Researcher: The target is bacterial D-alanine--poly(phosphoribitol) ligase subunit 2: MEKVRDFVTEYIQREYTISEQMDIMELNYIETGYIDSLGLVQFIATIEDEFAIEFTEDELENPDIKVVGKLIHLIEKKIDGREM

The starting antibody Fv, numbered sequentially along each chain, is: VH: QVQLQQSDAELVKPGASVKISCKASGYKSTTYRMHWVKQKPEQGLEWIGYIILLVGLTKYNEKFKGKATLTADKSSSTAYMQLNSLTSEDSAVYFCKMAGRDYWGQGTTLTVSS VL: DIVMTQSQKFMSTSLGNRVSVTCKASQNIGYSLAWFQQKPGQSPKTLIYSADTRHSGVPDRFTGSGSGTDFTLTINNVQSEDLAEYFCQQRRDEVRTFGGGTKLEIK

A model of the two together, with the target as the first chain:
Amino acid sequence: MEKVRDFVTEYIQREYTISEQMDIMELNYIETGYIDSLGLVQFIATIEDEFAIEFTEDELENPDIKVVGKLIHLIEKKIDGREM
Amino acid sequence: QVQLQQSDAELVKPGASVKISCKASGYKSTTYRMHWVKQKPEQGLEWIGYIILLVGLTKYNEKFKGKATLTADKSSSTAYMQLNSLTSEDSAVYFCKMAGRDYWGQGTTLTVSS
Amino acid sequence: DIVMTQSQKFMSTSLGNRVSVTCKASQNIGYSLAWFQQKPGQSPKTLIYSADTRHSGVPDRFTGSGSGTDFTLTINNVQSEDLAEYFCQQRRDEVRTFGGGTKLEIK
Repeated sequence: MEKVRDFVTEYIQREYTISEQMDIMELNYIETGYIDSLGLVQFIATIEDEFAIEFTEDELENPDIKVVGKLIHLIEKKIDGREM
Repeated sequence: QVQLQQSDAELVKPGASVKISCKASGYKSTTYRMHWVKQKPEQGLEWIGYIILLVGLTKYNEKFKGKATLTADKSSSTAYMQLNSLTSEDSAVYFCKMAGRDYWGQGTTLTVSS
Repeated sequence: DIVMTQSQKFMSTSLGNRVSVTCKASQNIGYSLAWFQQKPGQSPKTLIYSADTRHSGVPDRFTGSGSGTDFTLTINNVQSEDLAEYFCQQRRDEVRTFGGGTKLEIK
């Protein structure tokens, strides 16, 4: 979804300077040091607020959440699953 | 289902402090961002700030820095807002609002009178 | 701070009509806009988030549209229970700001 991608990438670019040579969708923003553990909590809480979704503890422990492109797909999945 | 229960209405004198509570129950998330909002009679809504209950991380509207202090007790899933040096301008209804599915508390009426 | 302007303070309409409530942001906020309904004596209730996405349980006669700086909440087939005040809120900046509100009267 375009809204999710724009939000996530703009958030990261606003908070941190990203090299133009890097594919942002492949960025592991935790391993590169752009966002630490406290920053991750803040980022996830911001996403929950923006898209009206809730992450479980298991989802927060999934290493996919640390990679921009995979995080976007997880968010999109949660948005779609909430429409019940 | 998530419910937010706020503490009872308060009647206080100018210069005093008050601490308003907001207890969450039935929640699914582990991070929970709790927002606080002020509404004066016949006026609009003002955002005060938020706290992330899990870690106690706060963000404030600059207008309310020094006036409001947000804290949390994560073991009881309760957020608190302390308002200091009260004046008649602080008389309002105060709401807590959980992020995610936009759950709202019932509001706490604060009346500051001499 | 991002200023949110609702240019009409009051609107009046009849049952079954279509009404549009507008909201303008002082700078580009993308899609990061929510609409709230507040009935007299009640807490606000979220109608729309992300500019055009209805919150759970909101009737489909409520629609949100717009992006960037200009946003509209449209209420089709207005019902008597729609008597309320409607607020927009930007969520682009961590410092949230609300519009001044639009009170809807039903004749």

Modeller: All structures here are computed models, and the binding outcomes are predicted from them rather than measured.

Researcher: The first round pairs H:L57F in the heavy chain with L:H55N in the light chain. What happens?

Modeller: Predicted binding is about the same. H:L57 rests against the target's Q42 (target residues take no prefix), whereas phenylalanine only grazes it. L:N55 brushes R82, and L:R92 loses its salt bridge to E10. Neither mutation is kept.

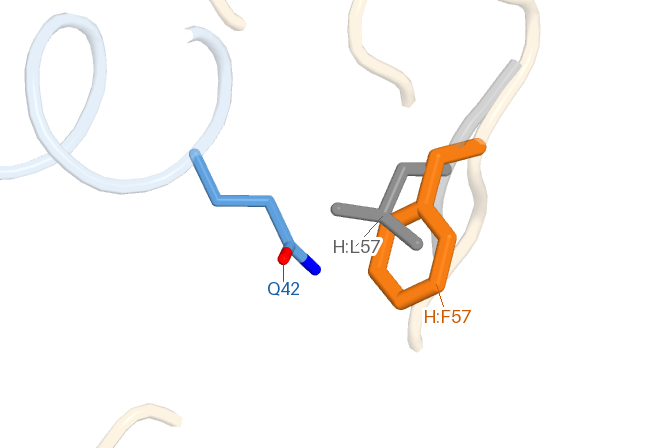
H:L57F beside Q42, with the old side chain gray, the new one orange and target residues blue. These views use one predicted model apiece and draw its polar contacts as dashes; only those that persist from model to model count as bonds in the text.

Researcher: What about L:R91S and L:R92Y in CDR-L3?

Modeller: The pair is expected to make little difference, so the baseline stays. Serine gains a hydrogen bond to E50. Tyrosine gives up the E10 salt bridge and a backbone hydrogen bond to R14, but also removes a positive charge beside that arginine. These effects may cancel.

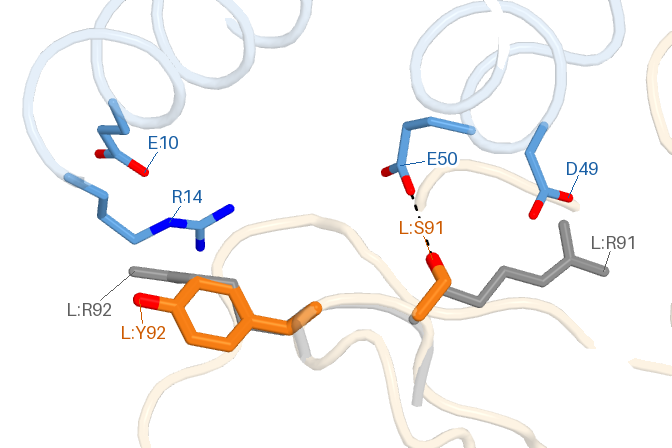
L:R91S and L:R92Y with E10, R14, D49 and E50.

Researcher: And H:A99G in CDR-H3 with L:G30R in CDR-L1?

Modeller: Predicted binding is much stronger, and this becomes the baseline. L:G30 made no lasting contact, while arginine reaches the acidic D6 and E10 on a target helix and forms salt bridges with both. H:G99 loses most of alanine's contact with D49, but the neighbouring H:G100 backbone now hydrogen-bonds to that aspartate. Either mutation could contribute, and the gain comes despite lost hydrogen bonds from CDR-H1 to E48.

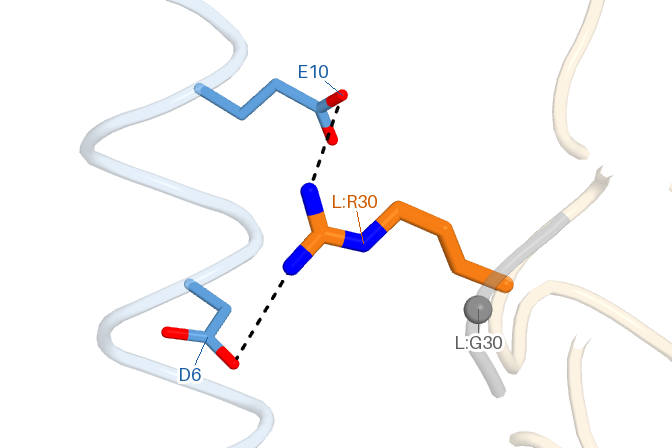
L:G30R with D6 and E10.

Researcher: How do H:G100A and, in CDR-L2, L:D52S fare?

Modeller: Together they are expected to hurt, and are dropped. The backbone hydrogen bond at H:100 switches from D49 to I53. Serine still hydrogen-bonds to K3 but lacks aspartate's complementary charge, a plausible cost. L:Y49 also loses contact with R82.

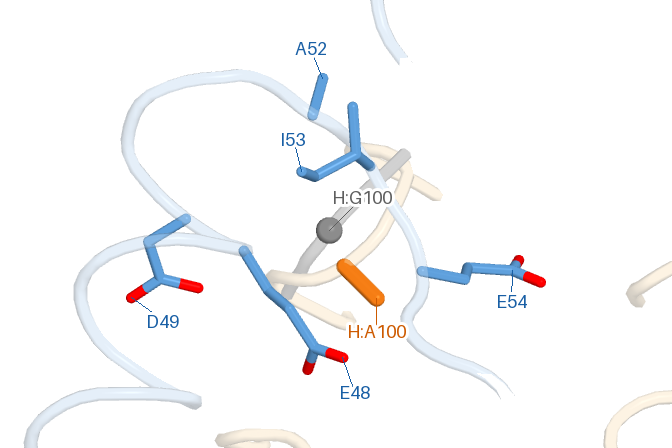
H:G100A with E48, D49, I53 and E54.

Researcher: Next is H:Y32H in CDR-H1 with the framework mutation L:Y49D.

Modeller: These are predicted to destabilize the complex, so the baseline holds. Histidine adds a hydrogen bond to E48 and contact with E54, and aspartate forms a salt bridge with R82. However, the tyrosine ring at L:49 lay against F51, A52 and R82, and a short charged side chain probably cannot replace that surface.

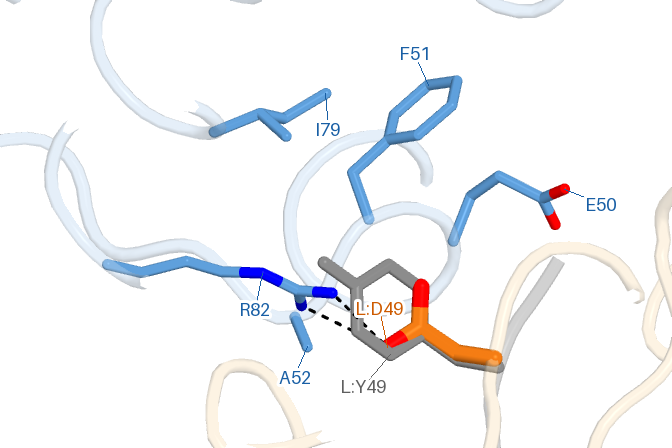
L:Y49D with F51, A52 and R82.

Researcher: What follows from H:R33I in CDR-H1 plus L:R30L?

Modeller: Weaker predicted binding, and both are discarded. H:R33 lay along A45 and T46, hydrogen-bonded to T46 and paired with D49; isoleucine retains only the A45 contact. Leucine loses the salt bridges to D6 and E10. Both remove a positive charge facing acidic residues, so their shares cannot be separated.

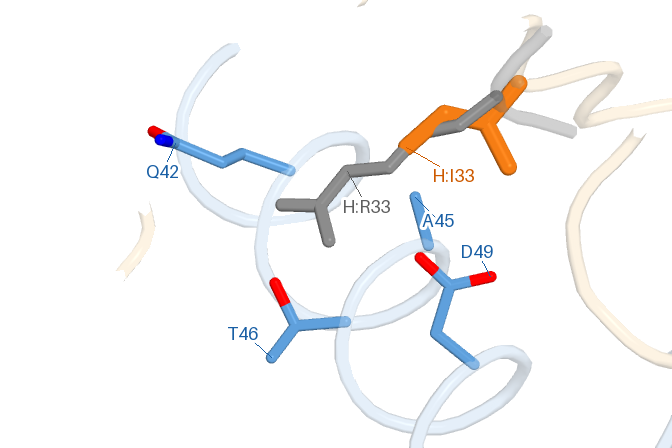
H:R33I with A45, T46 and D49.

Researcher: How about L:S56A in CDR-L2 with L:R92H?

Modeller: Predicted binding holds roughly level, leaving the baseline in place. Alanine just skims the target's terminal E83 and M84. Histidine, like tyrosine earlier, sheds both the attraction to E10 and the repulsion from R14, which suggests arginine offers little net benefit there.

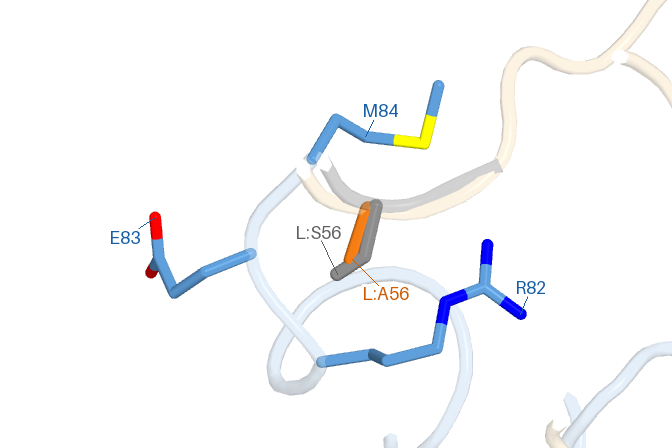
L:S56A with R82, E83 and M84.

Researcher: Then H:T31M in CDR-H1 with L:R30I?

Modeller: This is expected to hurt badly and is not kept. Methionine settles against the hydrophobic V41, I44 and L60, apparently a good match, but H:I52 loses V41 and the H:G100 bond to D49 disappears. Isoleucine at L:30 cannot form arginine's salt bridges, and their loss again may be part of the cost.

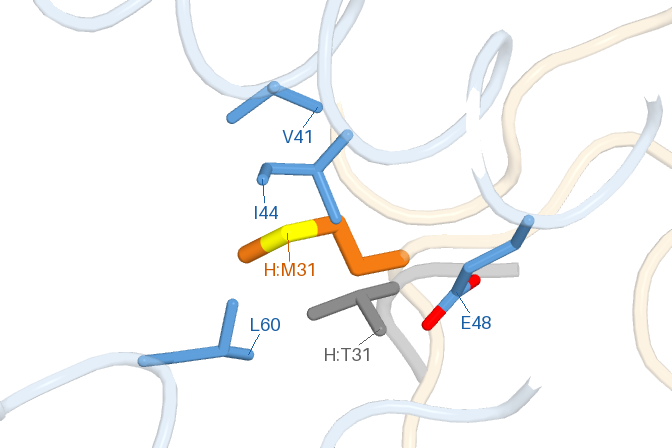
H:T31M with V41, I44 and L60.

Researcher: What do H:L57H and L:Y49K do?

Modeller: Predicted binding weakens, so neither carries forward. Histidine preserves the Q42 contact. Lysine keeps A52 but loses F51 and R82, making the missing ring the likelier cause, though the heavy chain also loses contacts with V41 and D49.

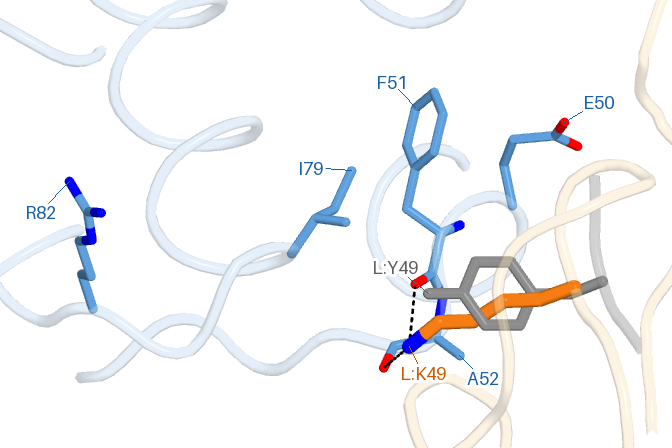
L:Y49K with F51, A52 and R82.

Researcher: And L:S50R in CDR-L2 with L:E94Y in CDR-L3?

Modeller: They are predicted to destabilize the complex severely, and the baseline stands. Arginine gains a salt bridge to E50 and contact with F51, but serine's hydrogen bonds to K3 and the E50 backbone vanish. Neither residue at L:94 engages the target consistently. A bulky cation may fit poorly near K3, though the contacts do not fully explain so large a drop.

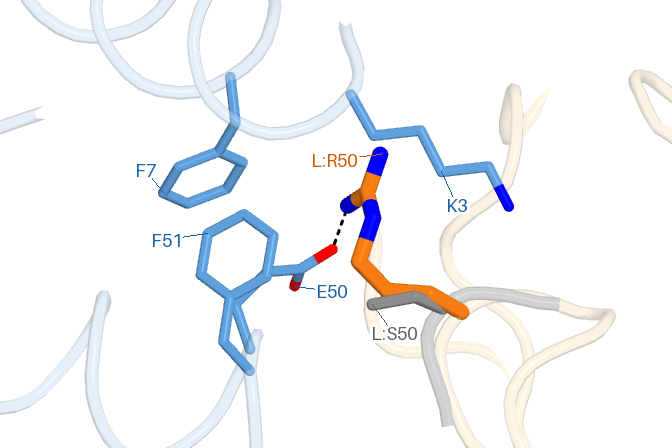
L:S50R with K3, E50 and F51.

Researcher: What about H:R33I alongside L:D52R?

Modeller: Predicted binding is far weaker, and the pair is rejected. Isoleucine again loses T46 and D49, while L:R52 replaces the partner of K3 with a like charge that hardly reaches it. New salt bridges from H:K97 to D49 and H:R101 to E54 apparently cannot compensate.

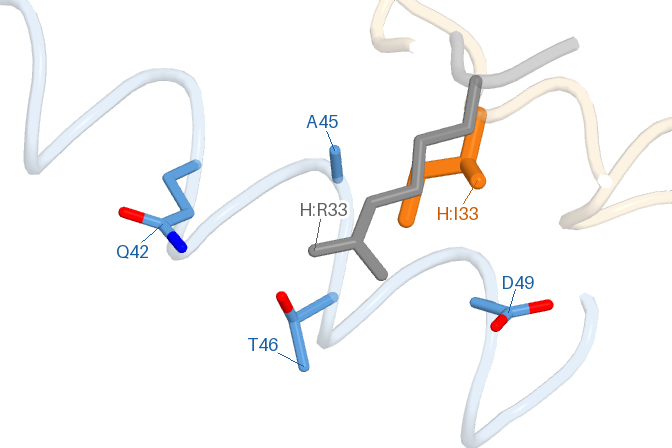
H:R33I with Q42, A45, T46 and D49.

Researcher: Next come H:I52P in CDR-H2 and L:S32T in CDR-L1.

Modeller: They are expected to hurt greatly, so the baseline remains. Proline loses isoleucine's hold on V41 and Q42 and may reshape the loop, since H:L57 also leaves Q42. Threonine touches E50 without serine's hydrogen bond, and the salt bridge from L:R96 to D49 goes too.

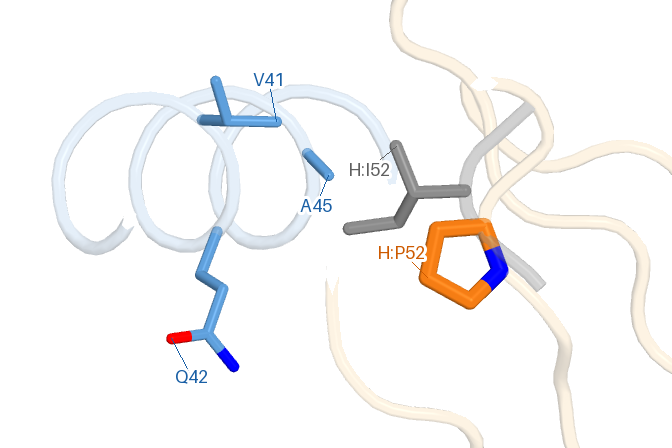
H:I52P with V41, Q42 and A45.

Researcher: How does L:Y49R do with L:R91K?

Modeller: Much weaker binding is predicted, and both are left behind. Lysine maintains the hydrogen bond from L:91 to the D49 backbone. L:R49 touches A52 and bonds to the F51 backbone, but loses the ring's packing against F51 and R82. Acidic and basic replacements alike have now accompanied losses, pointing to the aromatic surface as what matters.

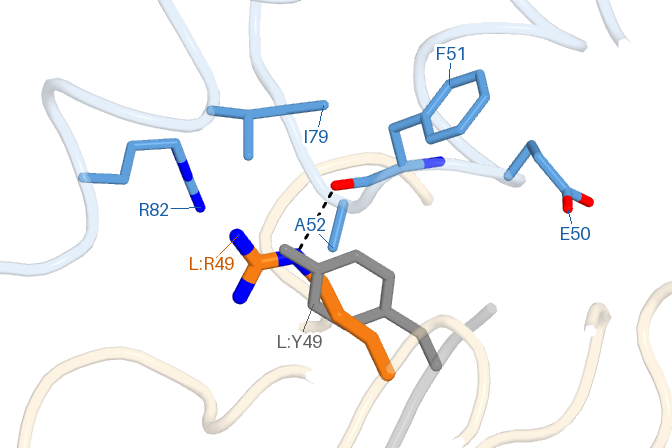
L:Y49R with F51, A52 and R82.

Researcher: What about H:G100A with L:T53N in CDR-L2?

Modeller: This is predicted to stabilize the complex and becomes the baseline. Alanine trades the backbone bond to D49 for packing against E48 and E54, and H:R101 pairs with E54. Asparagine hydrogen-bonds to K3, which threonine only brushed, while L:S50 gains another bond to K3 and contact with F51. L:Y49 lets go of R82, so that contact seems dispensable. H:G100A fared worse alongside L:D52S, which hints that the partners around K3 make the difference, although no mutation is isolated.

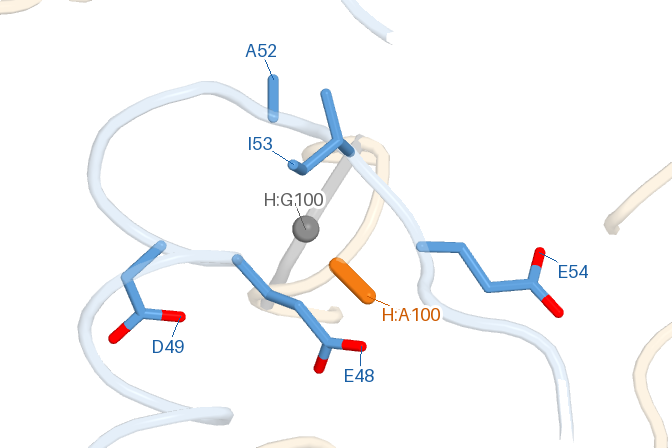
H:G100A with E48, D49 and E54.

Researcher: And H:R101L in CDR-H3 with L:R92Y?

Modeller: Predicted binding is essentially unchanged, as is the baseline. Leucine gives up the E54 salt bridge but nestles against I53, E54 and R82 and forms a backbone hydrogen bond with I53, perhaps an even trade. Tyrosine again removes both the favorable and unfavorable charge pairings at L:92.

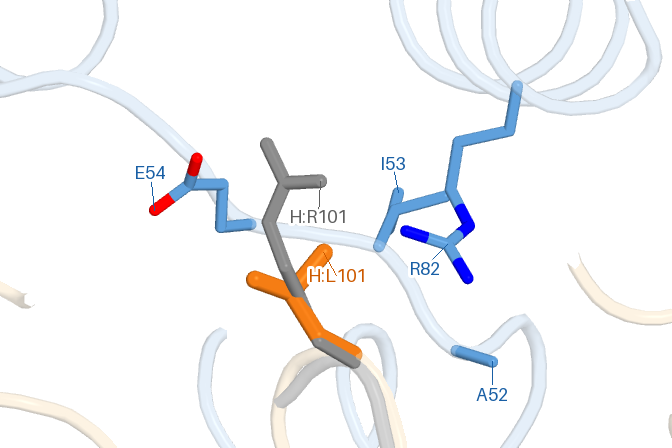
H:R101L with I53, E54 and R82.

Researcher: What happens with H:I52A and L:D52Q?

Modeller: Predicted binding becomes far weaker, and neither is kept. Alanine appears too short to reach V41, Q42 and A45, all of which isoleucine covered. Neutral glutamine loses the salt bridge and scarcely meets K3.

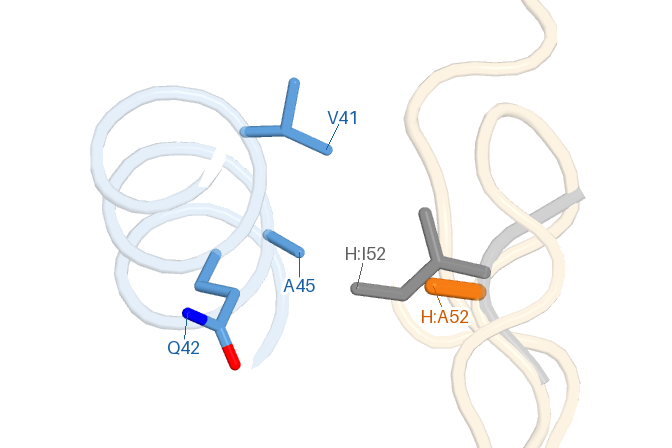
H:I52A with V41, Q42 and A45.

Researcher: Which design is best overall?

Modeller: The one carrying H:A99G, H:G100A, L:G30R and L:T53N. Its predicted binding is much stronger than the starting design's, with moderate confidence in the interface: VH: QVQLQQSDAELVKPGASVKISCKASGYKSTTYRMHWVKQKPEQGLEWIGYIILLVGLTKYNEKFKGKATLTADKSSSTAYMQLNSLTSEDSAVYFCKMGARDYWGQGTTLTVSS VL: DIVMTQSQKFMSTSLGNRVSVTCKASQNIRYSLAWFQQKPGQSPKTLIYSADNRHSGVPDRFTGSGSGTDFTLTINNVQSEDLAEYFCQQRRDEVRTFGGGTKLEIK

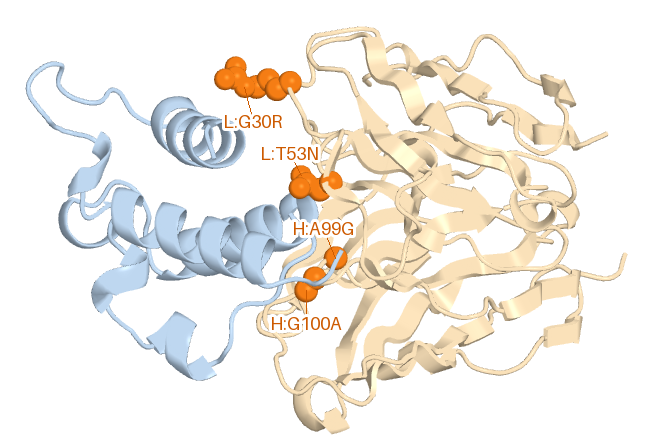
The final complex, with the target pale blue, the binder pale orange and side chains that differ from the start as orange spheres.

Researcher: So what does this target want from a binder?

Modeller: The predictions favor positive charge facing its acidic helices: H:R33 and L:R96 at D49, and L:R30 near E10, although the final model shows packing there rather than salt bridges. K3 suits an acidic L:D52 flanked by small polar L:S50 and L:N53. They also favor a branched hydrophobic H:I52 over V41, Q42 and A45, an aromatic L:Y49 against F51 and A52, and small residues at H:99 and H:100. L:92 and H:101 appear more tolerant.

Since mutations came in pairs, these assignments are inferences. The predictions argue against arginine beside K3, aliphatic replacements for H:R33 or L:R30, shortening H:I52, and trading the L:Y49 ring for a charge, even one that makes a new salt bridge.